# Nanobody mutations at the strand and helix face of a DUF2007 protein

The binder covers a surface where a β-strand runs beside a helix on the DUF2007 domain-containing protein from Bacteroidota. The strand offers backbone hydrogen bonds and aromatic side chains, while the helix is largely aliphatic. The binder is a nanobody (VHH). All structures here are modelled, and all binding effects are predicted from those models rather than measured.

Target sequence: MKFELLYSFDNYVSAHIALGRLQHEGIDCYLVDEHSATITPYLSNALGGIKLMVDQTRVEEAIALLAETAGE

Starting nanobody: EVQLVESGGGLVQPGGSLRLSCAASGRISLFAAEAWYRQAPGKGRELVAGIDVLGNTLYADSVKGRFTISRDNAKNTLYLQMNSLRPEDTAVYYCAASHRGYYGGGSYYEENLDYWGQGTLVTVSS

Structure prediction before any mutation:
């Protein structure tokens, strides 16, 4: 199973909300915590952040779920 | 294969309005980040506006208060409403998108946008 980056967050609360939303729908996903995100957020956007990794076969479904939540 | 197709460009007088559309088709039609770029003759491409899956938006200072980026998920279409147009807004406008989003505006760096449309010309002239 291969995972792809969906979104890199700047805080744990937002990251865990998104993670929980996807897991509740049965999508395999996990967070990778990049320590430098809390120190240099702009310089570490590509290298840092709290990265939500999602099963590559379910990325579009994951995007749709997150978009539904944001639109509320 | 993802395709992005812009439409809505044209000739408009200063002070006028246009709405650009970007339709996505292909295997993946929803994106974590989307943006409008523009390129004036003889200049580099520059970010105009961005929107991501979480609803965050970002605008270039030169268009704030005049342009509005939006997305209709049901139609899978990205829009740019352009009001109070000026001659310096004359450019080819491109839509761009990615499966990945990043906090702090990183979503909209040119190198983070994987898919690009062919562009639509907007000319603002008397």
């Amino acid at each position: 199973m291969k995972f792809e980056l969906l979104y890199s967050f700047d805080n744990y609360v937002s990251a865990h909300i998104a993670l929980g939303r996807l897991q509740h729908e049965g999508i395999d996903c996990y967070l990778v915590d990049e320590h430098s995100a809390t120190i240099t957020p702009y310089l570490s956007n590509a290298l840092g952040g709290i990265k939500l990794m999602v099963d590559q076969t379910r990325v579009e479904e994951a995007i749709a779920l997150l978009a539904e939540t944001a639109g509320e | 294969e993802v395709q992005l197709v812009e439409s809505g460009g044209g000739l408009v007088q200063p002070g006028g309005s246009l709405r650009l559309s970007c339709a996505a088709s292909g295997r993946i039609s929803l994106f974590a980040a989307e943006a409008w770029y523009r390129q004036a003759p003889g200049k580099g491409r520059e970010l105009v506006a961005g929107i991501d899956v979480l609803g965050n938006t970002l605008y270039a200072d030169s268009v704030k208060g005049r342009f509005t980026i939006s997305r209709d998920n049901a139609k899978n279409t990205l829009y740019l409403q352009m009001n109070s147009l000026r001659p310096e807004d004359t450019a080819v406008y491109y839509c761009a998108a990615s499966h990945r989003g990043y906090y702090g505006g990183g979503s909209y760096y040119e190198e983070n946008l994987d898919y690009w449309g062919q562009g639509t010309l907007v000319t603002v002239s008397s």

Numbering is sequential along each chain, with no antibody scheme. Residues belong to the binder unless introduced as the target's. Each mutant is compared with the parent sequence, the best design up to that point.

At the start, L30 in CDR1 rests on target helix residues I63 and A64. In CDR2, D52, V53, L54 and N56 gather around target Y7. CDR3 follows the strand, where G101 and Y103 pair with the target backbone.

## The CDR3 strand pairing and the CDR1 helix contact

Against the starting sequence, the S29T/Y103S mutant wins on predicted affinity. In CDR1, S29 has no stable contact, whereas T29 makes a backbone hydrogen bond to target E60. In CDR3, S103 gives up the tyrosine's contacts with target N45 but keeps the pairing with target S8 and the packing against target F9 and D10. It also hydrogen-bonds to the backbone of target S8 and D10, suggesting that a short hydroxyl side chain fits well beside the strand. Elsewhere, L54 reaches target L66. Either mutation could supply the gain, and both enter the parent sequence.

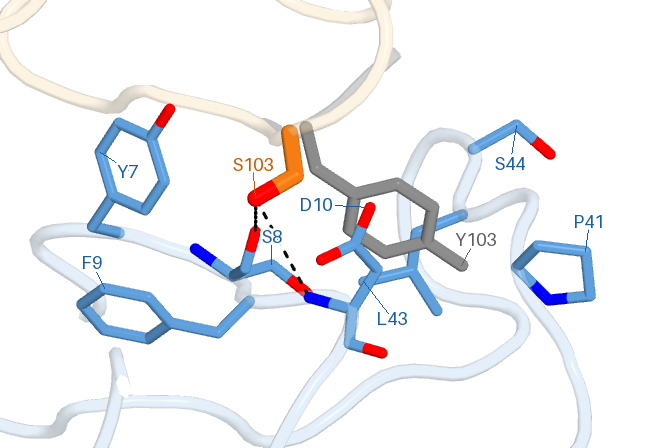
Y103S beside target S8, F9 and D10, with the old side chain gray, the new one orange and target residues blue. The close-ups each come from a single predicted structure, whose polar contacts are dashed; a bond that most other predictions lack is treated as absent in the text.

L30Q with Y102L is predicted to reduce affinity sharply compared with the parent sequence. Q30 still meets target A64, but positions 29 and 30 lose their backbone hydrogen bonds to target E60. Y102 lies across target L5 and S8, while leucine reaches only the serine. The broad ring may cover the strand better, although the mutations cannot be separated. Neither is kept.

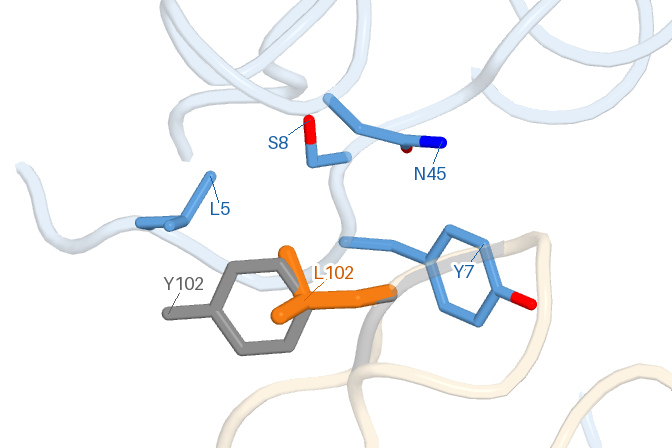
Y102L with target L5, Y7, S8 and N45.

With L54F and S103Y, modelled binding is comparable to that of the parent sequence, which stays in place. F54 meets target Y7, F9 and L66 just as leucine does. The restored Y103 keeps the strand pairing and trades serine's additional hydrogen bonds for contact with target Y7, while T29 loses its bond to target E60. The mutations may each be neutral, or they may cancel.

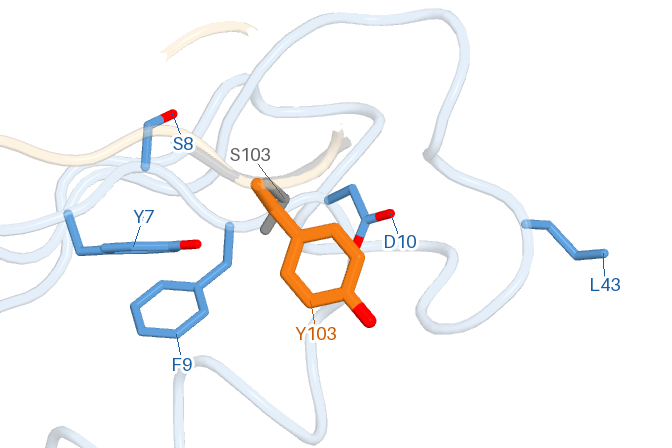
S103Y along target Y7, S8, F9 and D10.

After L30V and F31V, the binder is expected to bind more loosely, and the pair is dropped. V30 touches target I63 as well as A64, but the backbone bonds from positions 29 and 30 to target E60 disappear. Residue 31 only grazes target I63 in either form, so any cost of removing its ring may lie in the shape of CDR1.

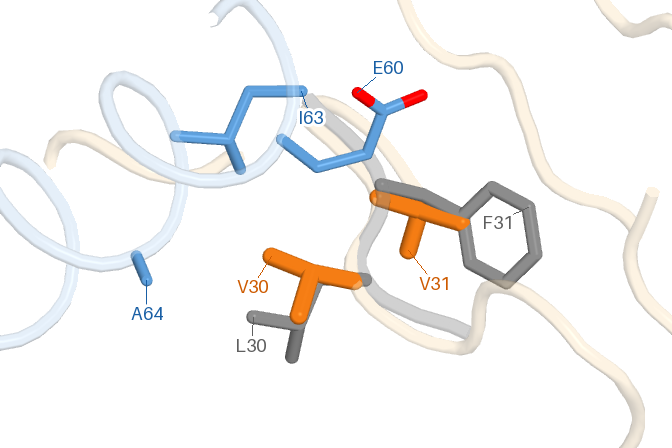
L30V and F31V facing target E60, I63 and A64.

Taking on V53E, R100L and S103W brings a large predicted loss of binding. The mutant cannot be placed reliably on the target, so its contacts are unknown. In the parent sequence, V53 sits among target Y7, I63, L66 and A67, a mostly nonpolar site where a carboxylate would probably be costly to bury. The other mutations alter R100, which leans on target L5, and put a bulky indole beside the strand. None is carried forward.

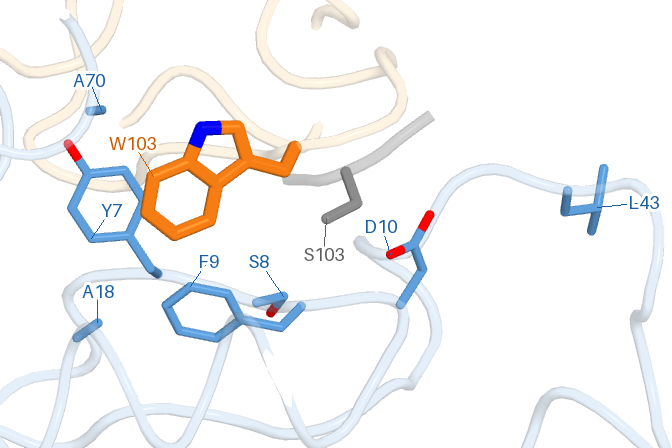
S103W near target Y7, S8, F9 and D10.

The G101R/N112F mutant loses heavily to the parent sequence on predicted affinity and is set aside. Its binding mode is uncertain. G101 normally pairs with the backbone of target L6 and S8, while N112, further along CDR3, has no lasting contact. Such a close backbone approach may leave no room for arginine, though F112 could also disturb the loop.

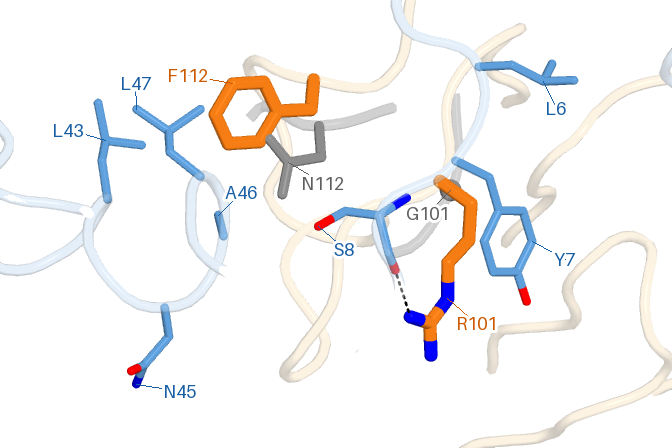
G101R and N112F with target L6, Y7, S8 and N45.

F31L with Y109I is predicted to reduce affinity, so the parent sequence stands. L31, like F31, only brushes target I63, and I109 loses the tyrosine's faint contact with target Y42. The larger changes are indirect. R27 gains a salt bridge to target E60, and T29 swaps its hydrogen bond there for packing, but L30 leaves target A64 and V53 leaves target Y7. This would fit a role for F31 in positioning the neighbouring loops.

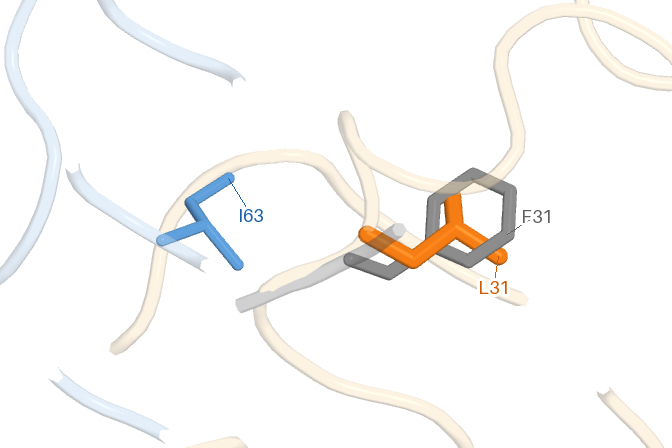
F31L next to target I63.

The computed effect of F31S and Y102N is greatly reduced binding, and both are discarded. No dependable arrangement of the complex emerges. Small polar groups replace the ring near target I63 and the ring that covers target L5 and S8, plausibly costing both loop support and strand packing.

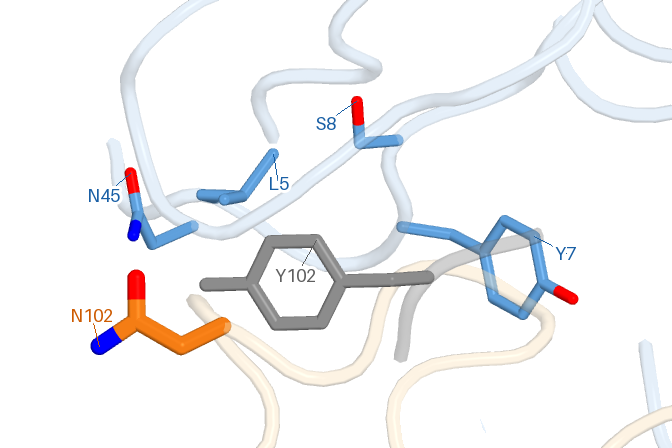
Y102N laid onto the parent's pose, with target L5, Y7, S8 and N45.

## Around target Y7 and the adjoining helix

After D52Y and G55L in CDR2, the binder is expected to bind far more loosely, and the parent sequence is retained. The mutant's position on the target is unresolved. D52 normally lies against target Y7 and hydrogen-bonds to it, a job suited to a compact carboxylate that a much longer tyrosine may be unable to do. G55 only skims target A70, but glycine may help the loop turn.

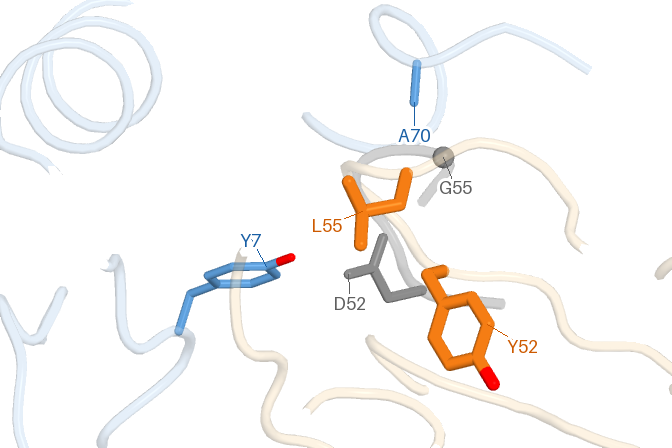
D52Y and G55L beside target Y7 and A70.

Were the binder to adopt I28N, D52L and L54I, the predicted result would be a severe loss of binding, so it keeps none of them. The modelled complex is again unreliable. Leucine's side chain cannot reproduce the D52 hydrogen bond to target Y7, which is a plausible cause. However, I54 also changes the branching of a side chain set against target Y7, F9 and L66, and N28 alters a residue on the fringe of target E60.

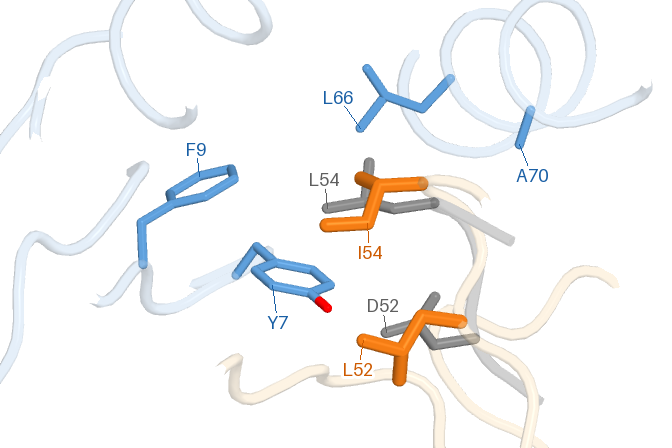
L54I and D52L with target Y7, F9, L66 and A70.

Against the parent sequence, the F31W/S103R mutant loses by a wide margin on predicted affinity and is dropped. It has no trustworthy placement to inspect. Arginine is probably too long to copy serine's close hydrogen bonds to the backbone of target S8 and D10, and tryptophan may crowd CDR1 near target I63.

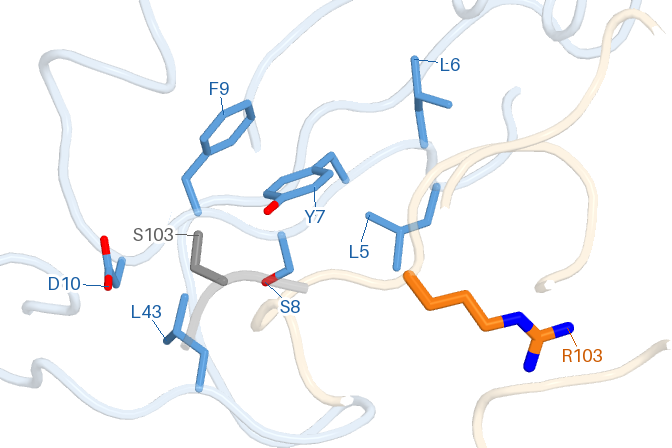
S103R laid onto the parent's pose, along target L5 through D10.

V53A with G55R is predicted to weaken binding, leaving the parent sequence unchanged. Valine fits against target Y7, I63, L66 and A67, whereas alanine loses the tyrosine and scarcely reaches the helix. R55 makes fuller contact than glycine with target A70 and adds target G71. This peripheral contact apparently cannot make up for an underfilled hydrophobic site, and losing glycine may carry its own cost.

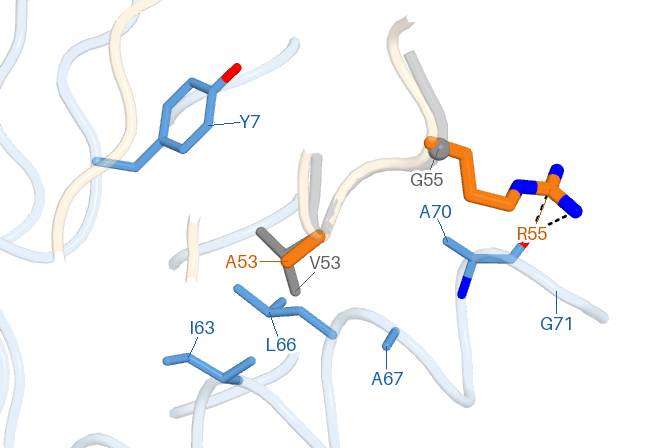
V53A and G55R with target Y7, I63, L66, A67, A70 and G71.

With L30I, L54F and H99T, modelled binding improves, and all three join the parent sequence. I30 lies against target E60, I63 and A64, a broader patch than leucine covers, although positions 29 and 30 lose their backbone bonds to target E60. In CDR3, T99 settles against target I63, which histidine only grazes. F54 keeps leucine's contacts with target Y7, F9 and L66, and Y102 picks up target A46. Closer packing on the helix may explain the gain, but no single mutation is isolated.

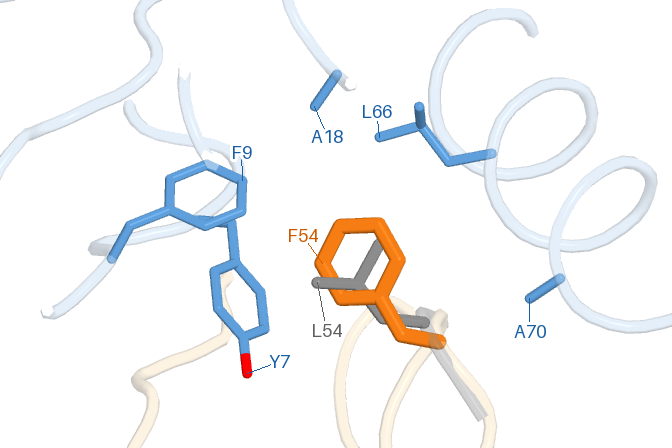
L54F among target Y7, F9, A18, L66 and A70.

After A32Y, D52W and F54V, the binder is expected to bind much more loosely than the new parent sequence, which is kept. The mutant finds no convincing placement. A32 in CDR1 sits just within reach of target L6 and I63, where a tyrosine may not fit. W52 removes the carboxylate that bonds to target Y7, and V54 offers less surface to target Y7, F9 and L66.

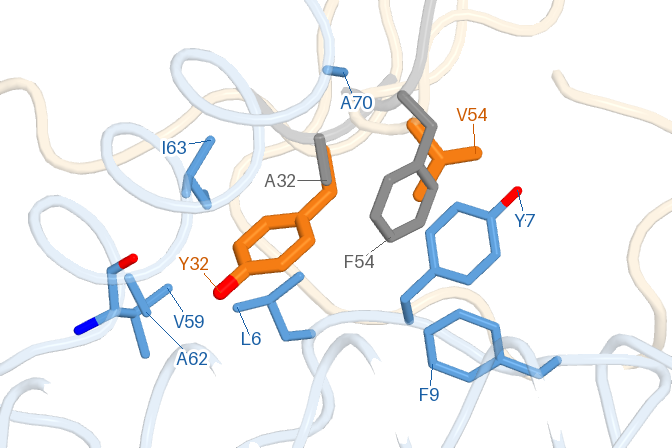
F54V and A32Y laid onto the parent's pose, with target L6, Y7, F9 and I63.

## Target E60 and the flanks of the site

Adding I30N and E111D gives essentially no change in predicted binding, so neither is adopted. N30 preserves isoleucine's packing against target E60, I63 and A64 and adds a hydrogen bond to the glutamate. T29 also gains hydrogen bonds to target E60, while I28 loses its contact there. Polar bonding seems able to stand in for nonpolar packing at this end of the helix. Residue 111 in CDR3 has no persistent contact in either form.

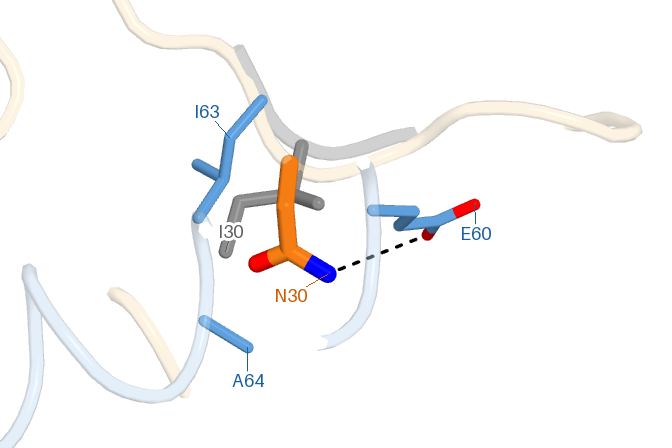
I30N facing target E60, I63 and A64.

The F31Y/F54E/R100Y mutant falls far behind the parent sequence on predicted affinity and is not kept. Its geometry is too uncertain to assign contacts. A charge at position 54 probably suits the patch formed by target Y7, F9 and L66 poorly. The added hydroxyl near target I63 and the replacement of the arginine on target L5 may also contribute.

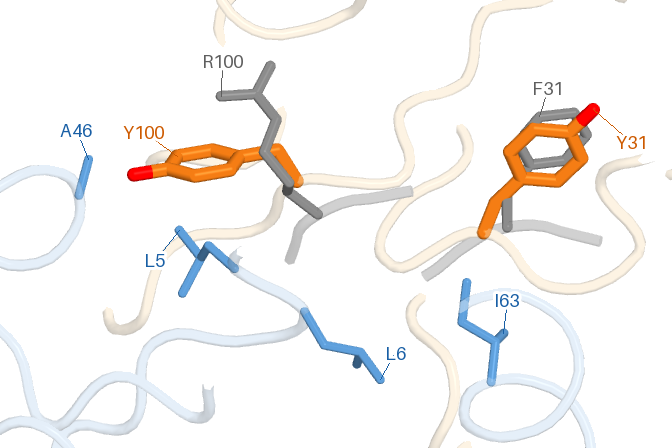
R100Y and F31Y laid onto the parent's pose, with target L5, L6, A46 and I63.

S107G with Y109N, both in CDR3, is predicted to enhance affinity over the parent sequence, and the pair is carried forward. Residue 107 makes no stable contact before or after. N109 loses the tyrosine's glancing contact with target Y42, and Y102 no longer meets target A46. The contacts do not explain this gain.

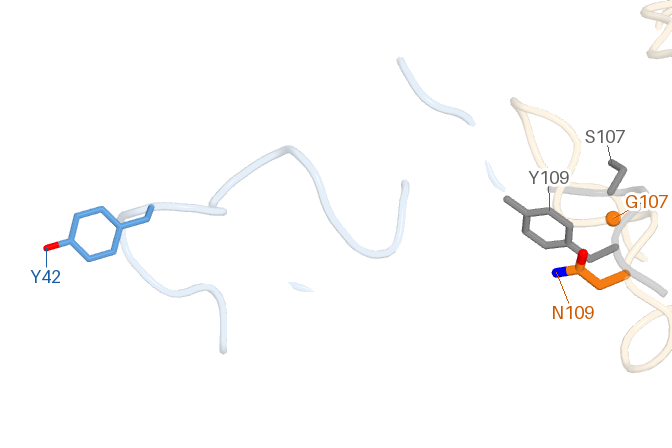
Y109N and S107G with target Y42.

## The whole interface

The best design overall carries S29T, L30I, L54F, H99T, Y103S, S107G and Y109N, and is predicted to bind far better than the starting nanobody. Its interface is modelled with confidence, and includes A32 against target I63 and T99 against target V59 and I63.

Final sequence: EVQLVESGGGLVQPGGSLRLSCAASGRITIFAAEAWYRQAPGKGRELVAGIDVFGNTLYADSVKGRFTISRDNAKNTLYLQMNSLRPEDTAVYYCAASTRGYSGGGGYNEENLDYWGQGTLVTVSS

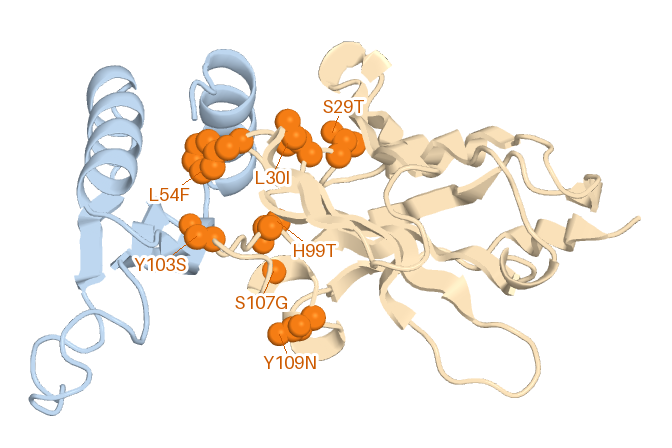
The final complex, with the target pale blue, the binder pale orange and side chains that differ from the start as orange spheres.

Along the strand, the predictions favor backbone pairing through G101 and residue 103, with R100 and Y102 covering target L5. Serine at 103 adds hydrogen bonds to the target backbone, though tyrosine is also compatible. Between strand and helix, they favor D52 as a partner for target Y7, valine at 53, and leucine or phenylalanine at 54. On the helix, they favor side chains that fit closely around target I63: threonine at 99, and isoleucine or asparagine at 30. Hydrogen bonds to target E60 appear optional.

The predictions argue against acidic residues at 53 or 54, shrinking V53, replacing D52 with a hydrophobic or aromatic residue, adding bulk at A32, G55 or G101, removing the Y102 ring, and placing tryptophan or arginine at 103. They also favor keeping F31, since every mutant that replaces it fares worse despite its minimal target contact. Each of these preferences is inferred from mutations made in combination.